Scientist: The target is a bacterial DUF1330 domain-containing protein: MPASQPRSEQIAALAKNPPEGDLYMLNLLKFRDRAVYEDGRETDLTGQQAYMIYGAAVQQIIEGFGGGLLFGGAANALVIGDGDLEWDWVGIMRYPSFEAFINMTQSEEYQKIHVHRDAGLEHQVLINCLDLPQSLSALQAATQ

The starting design is an antibody Fv: VH: EVTLKESGPALVKPTQTLTLTCTFSGFSLSTYGVGLGWIRQPPGKALEWLANIWSDDDKYYNPSLKNRLTISKDTSKNQVVLTMTNMDPVDTATYYCARKHGSAFSVWGQGTMVTVSS VL: DIQMTQSPSSLSASVGDRVTITCLASEDIDEYLAWYQQKPGKAPKLLIYAAFILKSGVPSRFSGSGSGTDYTLTISSLQPEDFATYYCQQAKIRSKTFGGGTKVEIK

Predicted starting complex, target first:
């Protein structure tokens, strides 16, 4: 079953051994054709339009916790890989810590706008990535 | 460093209105995801949440007290004000303000004791 | 409104004991739960937020667990400085209800 929500056990596992330092959260998104709200409200919005309501608000909320959007863009073409491109949007969100990420997702302001995310997404993959300087340091040492 | 300090009268007579001010430093209430709440504790009893205010000026009140409570903020002064009308001796308590950032009240003031008696 | 039922209301234990405190919500709170420690004459201190996450500087002998309506604070090896009253609090809905508290007394 494609997922659009974190599972409690995934969050609990991260909490036991939290990532250190900056988090770089890679988002791969597939939007619904039409938005579907859990409360049953009628809407003419596309999935992407509903998600963008959330996206505009969450960027400001993330900044309040010390984070920000590093990259966001429409997925255009599959350059390497088999099958069809199944993603509509790709983004990277930076958070200064695991604590900041969790506090953001637990905040009242985030909870208010989360309904738009759920209405717009068909499914999502969210991957935490390590700090870029750490990766670059390993690569740079190898080329000397 | 984040700090909060409660100020207001130590003694209030029954039926009067209590006004409490929380003065804070080290953060801004204009930052998204930041809120400030009021919690009280009668002597020897449990904590009781009273009200919250957030950066977007949204306000939540304890339902059993909501007709007596008003919360407001002045972000230019780094202050939040709570008023509670029609005070009664059962309202005698220590009153705390606390910053909510994310899921919980992460930093608390020292509290101020308010006694309601004639 | 969500009621938080905390148990036991008090307990006595020896240094080194494993102590367990429970908190029941009247409805699912989706891990929007915090635990606080309060020592006499002091303001409460946050221990655990998001049901599982230790606040920075809190000793690793404290842990949180649970899901849905049932949550637990555990002290794996009780220390003399852990004498205090402990409160849970739900943060899922507008009212931010506290539990009734658990007083932990050291034998």
């Amino acid at each position: 079953m494609p997922a659009s929500q974190p599972r409690s056990e995934q969050i609990a596992a991260l909490a036991k051994n939290p990532p250190e330092g900056d988090l770089y959260m890679l988002n791969l998104l597939k939007f619904r054709d039409r938005a579907v709200y859990e409360d049953g409200r009628e809407t003419d919005l596309t999935g992407q339009q509903a998600y963008m309501i959330y996206g505009a608000a969450v960027q400001q909320i993330i900044e309040g916790f010390g984070g920000g959007l590093l990259f966001g863009g429409a997925a255009n073409a599959l350059v390497i890989g088999d099958g069809d491109l199944e993603w509509d949007w790709v983004g990277i969100m930076r958070y200064p810590s695991f604590e900041a990420f969790i506090n953001m997702t637990q905040s009242e302001e985030y909870q208010k706008i989360h309904v738009h995310r759920d209405a717009g997404l068909e499914h999502q993959v969210l991957i935490n990535c390590l700090d870029l300087p750490q990766s670059l340091s390993a690569l740079q040492a190898a080329t000397q | 460093e984040v700090t909060l300090k409660e100020s207001g009268p130590a003694l209030v007579k029954p039926t009067q209105t209590l006004t409490l001010t929380c003065t804070f430093s080290g953060f801004s209430l204009s930052t998204y995801g930041v809120g400030l709440g009021w919690i009280r504790q009668p002597p020897g009893k449990a904590l009781e949440w009273l009200a919250n205010i957030w950066s977007d000026d949204d306000k939540y009140y304890n339902p059993s007290l909501k007709n007596r409570l008003t919360i407001s903020k002045d972000t230019s002064k780094n202050q939040v004000v709570l008023t509670m009308t029609n005070m009664d001796p059962v309202d005698t308590a220590t009153y705390y303000c606390a910053r909510k950032h994310g899921s919980a009240f992460s930093v608390w003031g020292q509290g101020t004791m308010v006694t309601v008696s004639s | 409104d969500i009621q938080m039922t905390q148990s036991p209301s008090s307990l006595s234990a020896s240094v080194g004991d494993r102590v367990t405190i429970t908190c029941l919500a009247s409805e699912d709170i989706d891990e929007y739960l915090a635990w606080y420690q309060q020592k006499p004459g002091k303001a409460p201190k946050l221990l655990i937020y998001a049901a599982f996450i230790l606040k920075s500087g809190v000793p690793s002998r404290f842990s949180g667990s649970g899901s849905g309506t049932d949550y637990t604070l555990t002290i794996s090896s009780l220390q003399p400085e852990d004498f205090a009253t402990y409160y849970c609090q739900q943060a899922k809905i507008r009212s931010k209800t506290f539990g009734g508290g658990t007083k932990v007394e050291i034998k």

Where do they meet?

Colleague: On a mostly helical surface. All structures and outcomes here are model predictions, and none is a measurement. H: and L: mark the antibody's heavy and light chains, each numbered sequentially, and unprefixed residues are the target's.

At a charged patch, H:Asp56 and H:Asp58 form salt bridges with Lys112, while L:Lys96 pairs with Glu108, against which H:Trp54 and H:Tyr60 rest. H:Tyr32 meets Gln60 and Ile61, and H:His101 meets Phe65. L:Tyr32 lies against Gln106 and Gln111, and other light-chain residues cover the nonpolar Ala12, Ala15, Phe98 and Ile102. Each variant is compared with the parent sequence, meaning the best design so far.

Scientist: What does H:Y60R/H:G102R do?

Colleague: Predicted binding is weaker. In the parent sequence, H:Tyr60 rests against Glu108, and H:Gly102 grazes Phe65, Asn103, Gln106 and Ser107. The variant cannot be placed reliably, so its contacts are unknown. Arginine may crowd the space around the glycine, but losing the tyrosine ring could also matter.

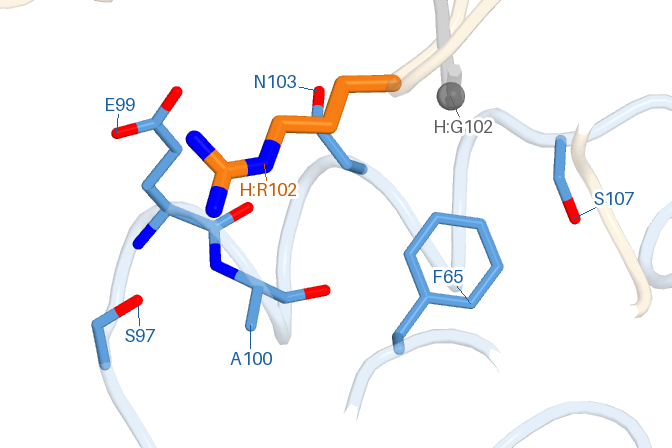
H:G102R is overlaid on the parent sequence's pose near Phe65, Asn103 and Ser107, with the old residue gray, the new one orange and target residues blue. Throughout, dashed lines are the polar contacts of just the one model drawn; some don't hold up in repeat predictions, and the text doesn't count them.

Scientist: And L:K92R/L:R94S?

Colleague: The modelled interface deteriorates, and no dependable pose emerges. L:Lys92 only brushes Gln111 beforehand, and L:Arg94 has no consistent partner, so the contacts do not explain the loss.

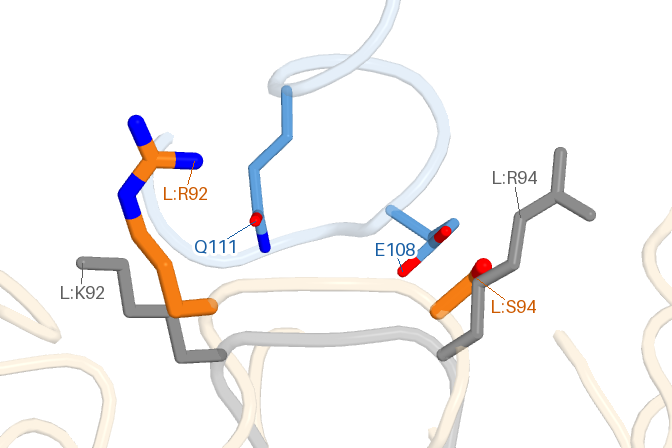
L:K92R/L:R94S is shown with Glu108 and Gln111.

Scientist: What about L:Y32F/L:F52V?

Colleague: The modelled interaction gets weaker, so the starting design remains the parent sequence. One change removes the hydroxyl from the ring beside Gln106 and Gln111. The other replaces the ring covering Ala12 with a small branched side chain. Valine may cover that helix poorly, but the variant's placement is uncertain and neither change is isolated.

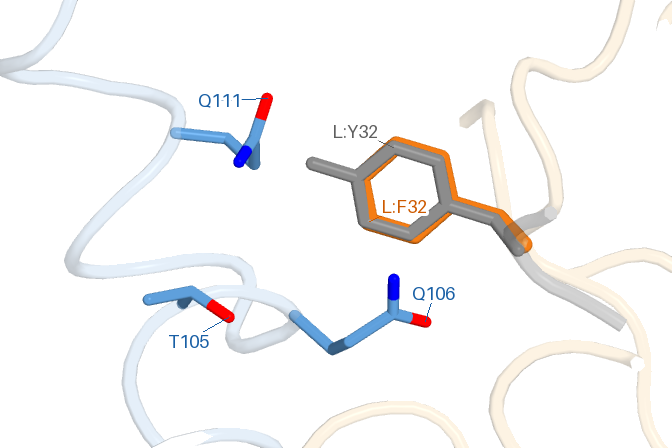
L:Y32F is shown beside Thr105, Gln106 and Gln111.

Scientist: How does H:W54L/L:Y32F fare?

Colleague: Predicted binding is stronger, and both changes enter the parent sequence. H:Leu54 lies against Glu108 as the larger tryptophan does, and L:Phe32 retains the contacts with Gln106 and Gln111. Next door, L:Glu31 gains a backbone hydrogen bond to Gln106.

Neither change can take the credit alone. Since L:Y32F is acceptable here, L:F52V becomes the likelier culprit in the previous variant, although H:W54L could be masking a cost.

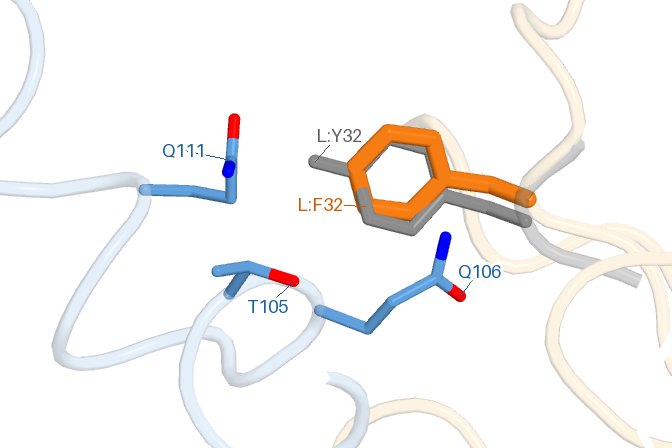
L:Y32F appears with Thr105, Gln106 and Gln111.

Scientist: What happens with L:F32Y/L:Y49N?

Colleague: Predicted binding is about the same, so the parent sequence stays. The restored L:Tyr32 touches Gln106 and hydrogen-bonds to Gln111. In the framework, L:Asn49 trades the tyrosine's packing against Ile102 for a hydrogen bond to Asn103. Elsewhere, H:His101 gains a hydrogen bond to the Gly64 backbone and L:Ile53 reaches Glu99, while H:Gly33 loses its backbone hydrogen bond to Glu109. Gains and losses may cancel, particularly as polar groups must shed water to pair up.

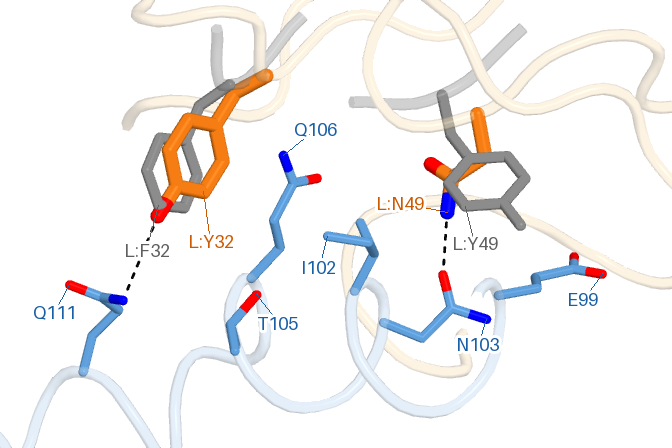
L:F32Y/L:Y49N is shown among Ile102, Asn103, Gln106 and Gln111.

Scientist: And H:Y60R/L:Y49K?

Colleague: The modelled interaction gets weaker. L:Lys49 leaves Ile102, lies against Glu99 in a salt bridge and hydrogen-bonds to Asn103. H:Asn52 also gains a hydrogen bond to Glu108. However, H:Arg60 gives up the tyrosine's contact with Glu108 and puts a positive charge near Lys112. Repulsion and lost ring packing plausibly outweigh the new polar contacts, which would fit the earlier variant containing H:Y60R.

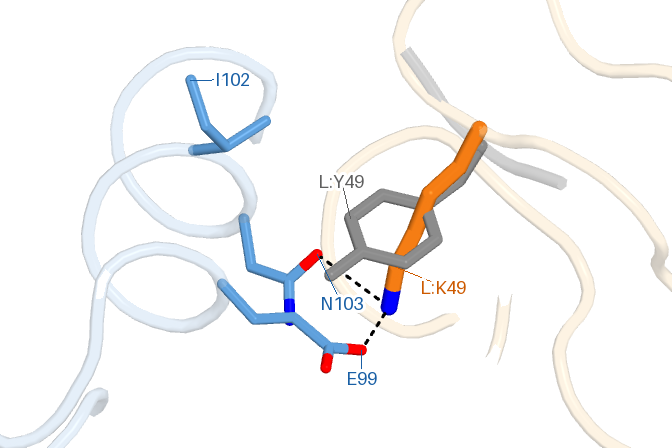
L:Y49K is shown with Glu99, Ile102 and Asn103.

Scientist: What does H:Y60F/H:G102T give?

Colleague: Much weaker predicted binding, with no trustworthy pose. H:Tyr60, beside Glu108, keeps its ring but loses its hydroxyl. H:Gly102, which skims Asn103, Gln106 and Ser107, acquires a branched side chain. Both replacements of this glycine accompany losses, suggesting that the loop needs its small size or flexibility. Both also come with a change at H:Tyr60, so the cause remains open.

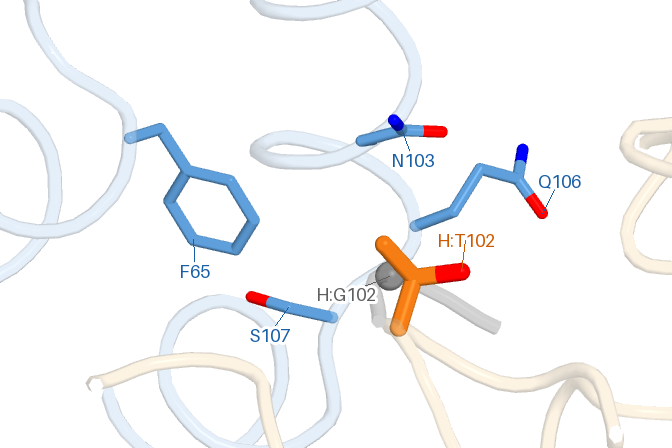
H:G102T is shown near Phe65, Asn103, Gln106 and Ser107.

Scientist: What about L:I53V?

Colleague: The modelled interface improves, and the change is carried forward. Isoleucine touches Ala15 and Phe98, whereas valine, one carbon smaller, touches Phe98 and Ile102. The gain comes even though L:Glu31 loses its backbone hydrogen bond to Gln106. My inference is that valine fits this hydrophobic patch better, and that shape matters more here than bulk.

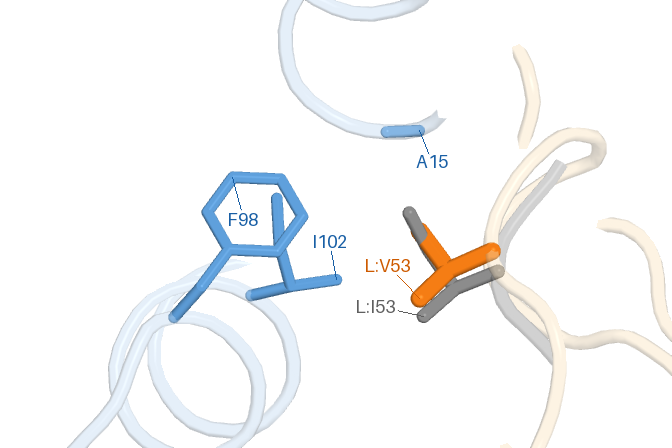
L:I53V is shown with Ala15, Phe98 and Ile102.

Scientist: And L:R94S?

Colleague: The modelled interaction is essentially unchanged, and the change is not kept. Arginine makes only glancing contact with Glu108 and Lys112, and serine only with Glu108. H:Tyr60 loses a hydrogen bond to Lys112 without evident cost. This casts suspicion on L:K92R in the earlier pair, though the parent sequence now differs.

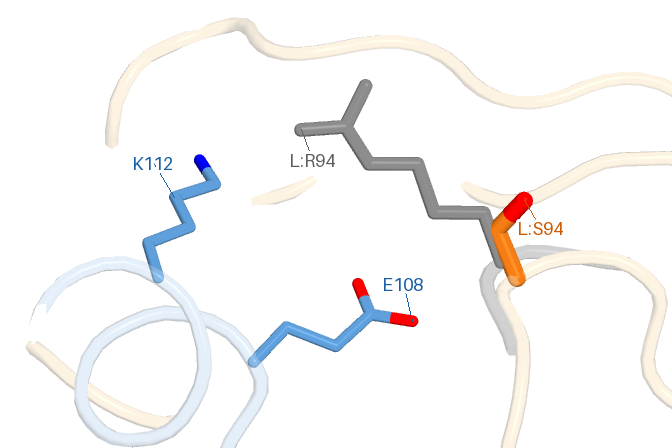
L:R94S is shown near Glu108 and Lys112.

Scientist: How does L:F32S/L:A50N turn out?

Colleague: The modelled interface deteriorates sharply. In the parent sequence, L:Phe32 and L:Ala50 both press against Gln106, and the ring also meets Gln111. The variant has no reliable pose to inspect. Serine probably cannot replace the ring's broad surface, and asparagine may crowd the alanine's position, but their effects cannot be separated.

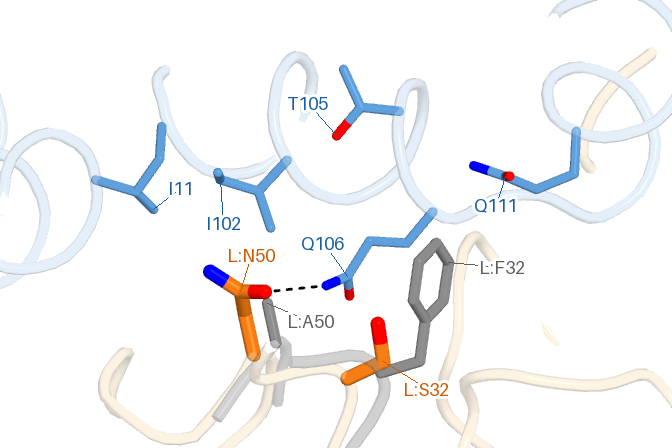
L:F32S/L:A50N is shown among Ile11, Ile102, Gln106 and Gln111.

Scientist: What happens with H:H101R/L:E31L?

Colleague: The modelled interaction gets stronger, and both changes join the parent sequence. H:Arg101 rests against Phe65, as histidine does. L:Leu31 exchanges the glutamate's hydrogen bond to Ser8 for packing against Ser8 and Ile11, and the backbone hydrogen bond to Gln106 returns. Meanwhile, L:Ala50 loses its contact with Gln106. A nonpolar side chain plausibly suits Ile11 better than a charged one, although the arginine may contribute too.

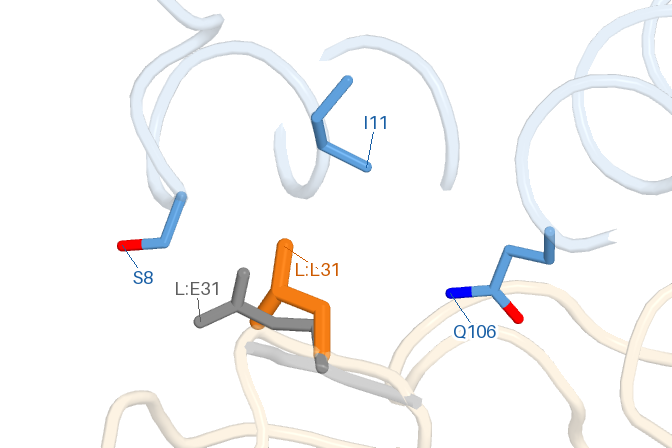
L:E31L is shown with Ser8, Ile11 and Gln106.

Scientist: What does L:F32N do?

Colleague: Predicted binding is far weaker. Where phenylalanine lies against Gln106 and Gln111, asparagine hardly reaches either. L:Leu31 loses its backbone hydrogen bond to Gln106, and renewed contact between L:Ala50 and Gln106 does not make up the difference.

This single change isolates the position. Glutamines are polar, but their methylene groups and flat amides can pack against an aromatic face. A need for that surface fits both the tolerance of tyrosine and the loss in the variant carrying serine.

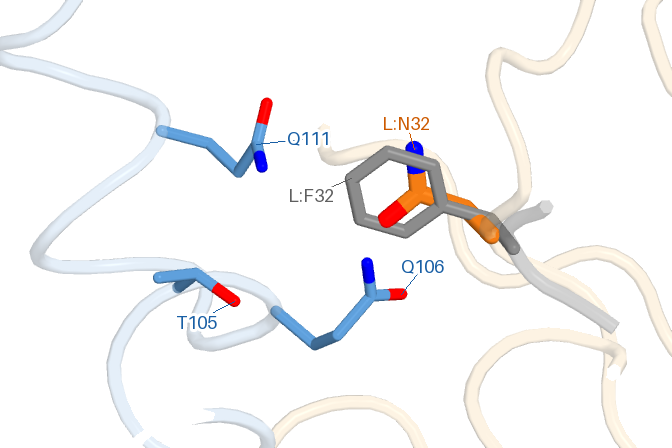
L:F32N is shown beside Thr105, Gln106 and Gln111.

Scientist: And H:V34I?

Colleague: The modelled interface holds steady, so valine stays. H:Val34 only grazes Glu109, and isoleucine makes no lasting contact with the target. The extra carbon apparently adds nothing useful to the interface.

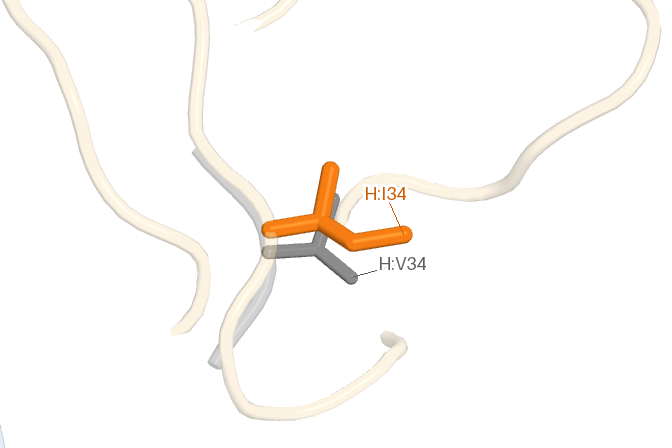
H:V34I is shown with no target residue close enough to draw.

Scientist: What about H:Y32F/H:R101K?

Colleague: There is little difference in predicted binding, and neither change is kept. H:Phe32 still meets Gln60 and Ile61, but touches Gly64 in place of Glu109. H:Lys101 gives up the arginine's packing against Phe65 and merely brushes Glu99 and Asn103. The Phe65 contact may be dispensable, unless the two changes offset each other.

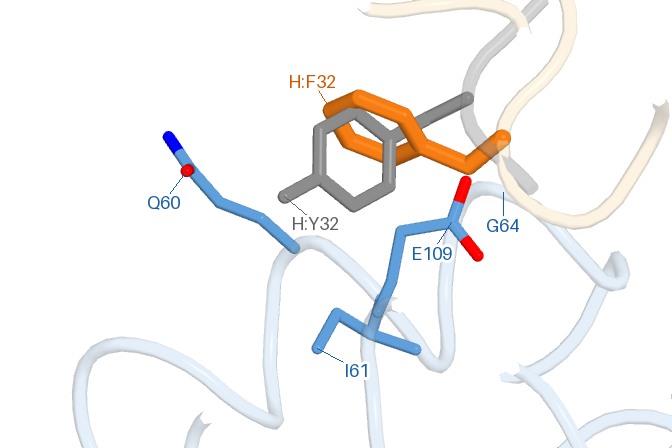
H:Y32F is shown with Gln60, Ile61, Gly64 and Glu109.

Scientist: And H:Y32F alone?

Colleague: Predicted binding again stays level, leaving tyrosine in the parent sequence. Of the tyrosine's contacts with Gln60, Ile61 and Glu109, phenylalanine retains only the first. The hydroxyl therefore seems to add little, and there is no sign that this change hides a substantial cost of H:R101K in the previous pair.

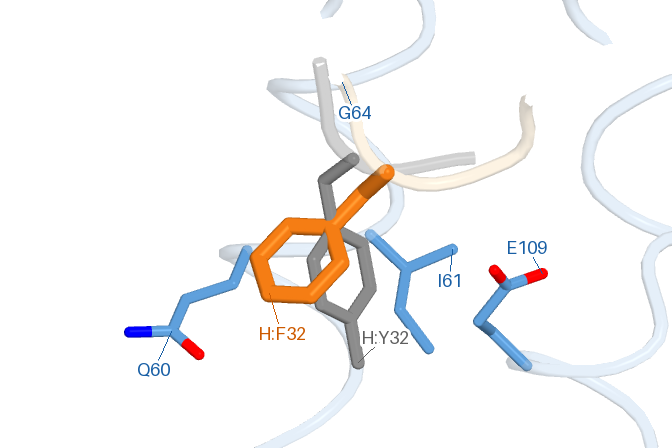
H:Y32F appears beside Gln60, Ile61, Gly64 and Glu109.

Scientist: How does H:Y32I/L:K96R compare?

Colleague: The modelled interaction is about as strong as before, and the parent sequence stands. H:Ile32 lies against Gln60 and Ile61 but lacks the Glu109 contact, while L:Arg96 preserves the lysine's salt bridge with Glu108. Each replacement seems to supply the main feature of the original: nonpolar surface in one case and positive charge in the other.

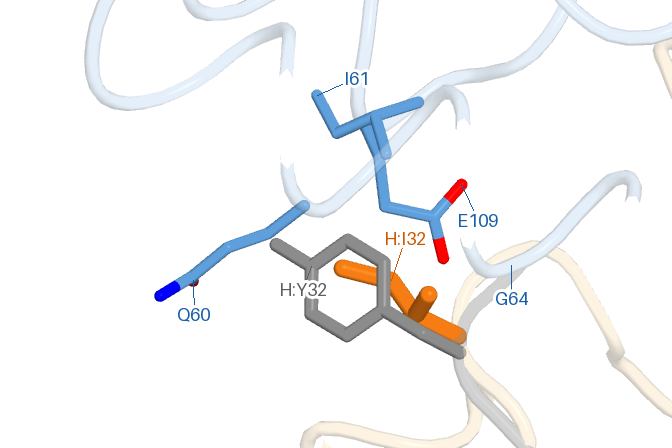
H:Y32I is shown with Gln60, Ile61, Gly64 and Glu109.

Scientist: Which design comes out best overall?

Colleague: The one carrying H:W54L/H:H101R/L:E31L/L:Y32F/L:I53V. Its predicted binding is far stronger than the starting design's, with moderate confidence in the modelled interface.

Its sequence is: VH: EVTLKESGPALVKPTQTLTLTCTFSGFSLSTYGVGLGWIRQPPGKALEWLANILSDDDKYYNPSLKNRLTISKDTSKNQVVLTMTNMDPVDTATYYCARKRGSAFSVWGQGTMVTVSS VL: DIQMTQSPSSLSASVGDRVTITCLASEDIDLFLAWYQQKPGKAPKLLIYAAFVLKSGVPSRFSGSGSGTDYTLTISSLQPEDFATYYCQQAKIRSKTFGGGTKVEIK

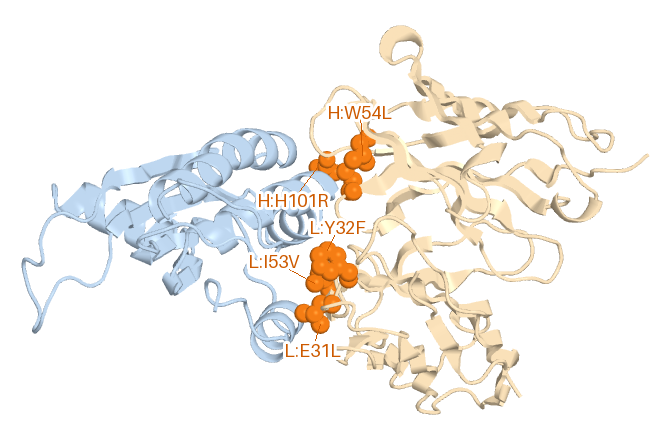
The whole final complex is shown with the target pale blue, the binder pale orange and side chains that differ from the start as orange spheres.

Scientist: So what does this target want from a binder?

Colleague: The predictions most clearly favor an aromatic ring at L:32, against Gln106 and Gln111, and valine over isoleucine at L:53, against Phe98 and Ile102. Single changes support both. Around them, the best design covers Ser8, Ile11 and Ala12 with L:Leu31 and L:Phe52, and Ile102 with L:Tyr49. Gln106 also takes hydrogen bonds from H:Ser103 and the L:Leu31 backbone.

At the charged patch, the favored design pairs Glu108 with a positive residue at L:96 and flanks it with H:Leu54 and H:Tyr60. H:Asp56 and H:Asp58 pair with Lys112, though no variant tests them. The support for H:Leu54, H:Arg101 and L:Leu31 comes only from paired changes. H:32 is more permissive, accepting tyrosine, phenylalanine or isoleucine near Gln60.

The predictions argue against small polar residues at L:32. Less certainly, they discourage a positive charge at H:60 near Lys112, adding a side chain at H:Gly102, and shrinking L:Phe52. Overall, they favor well-fitted nonpolar packing with the existing charge pairs preserved, and the variants that trade ring contacts for new polar ones bring no gain.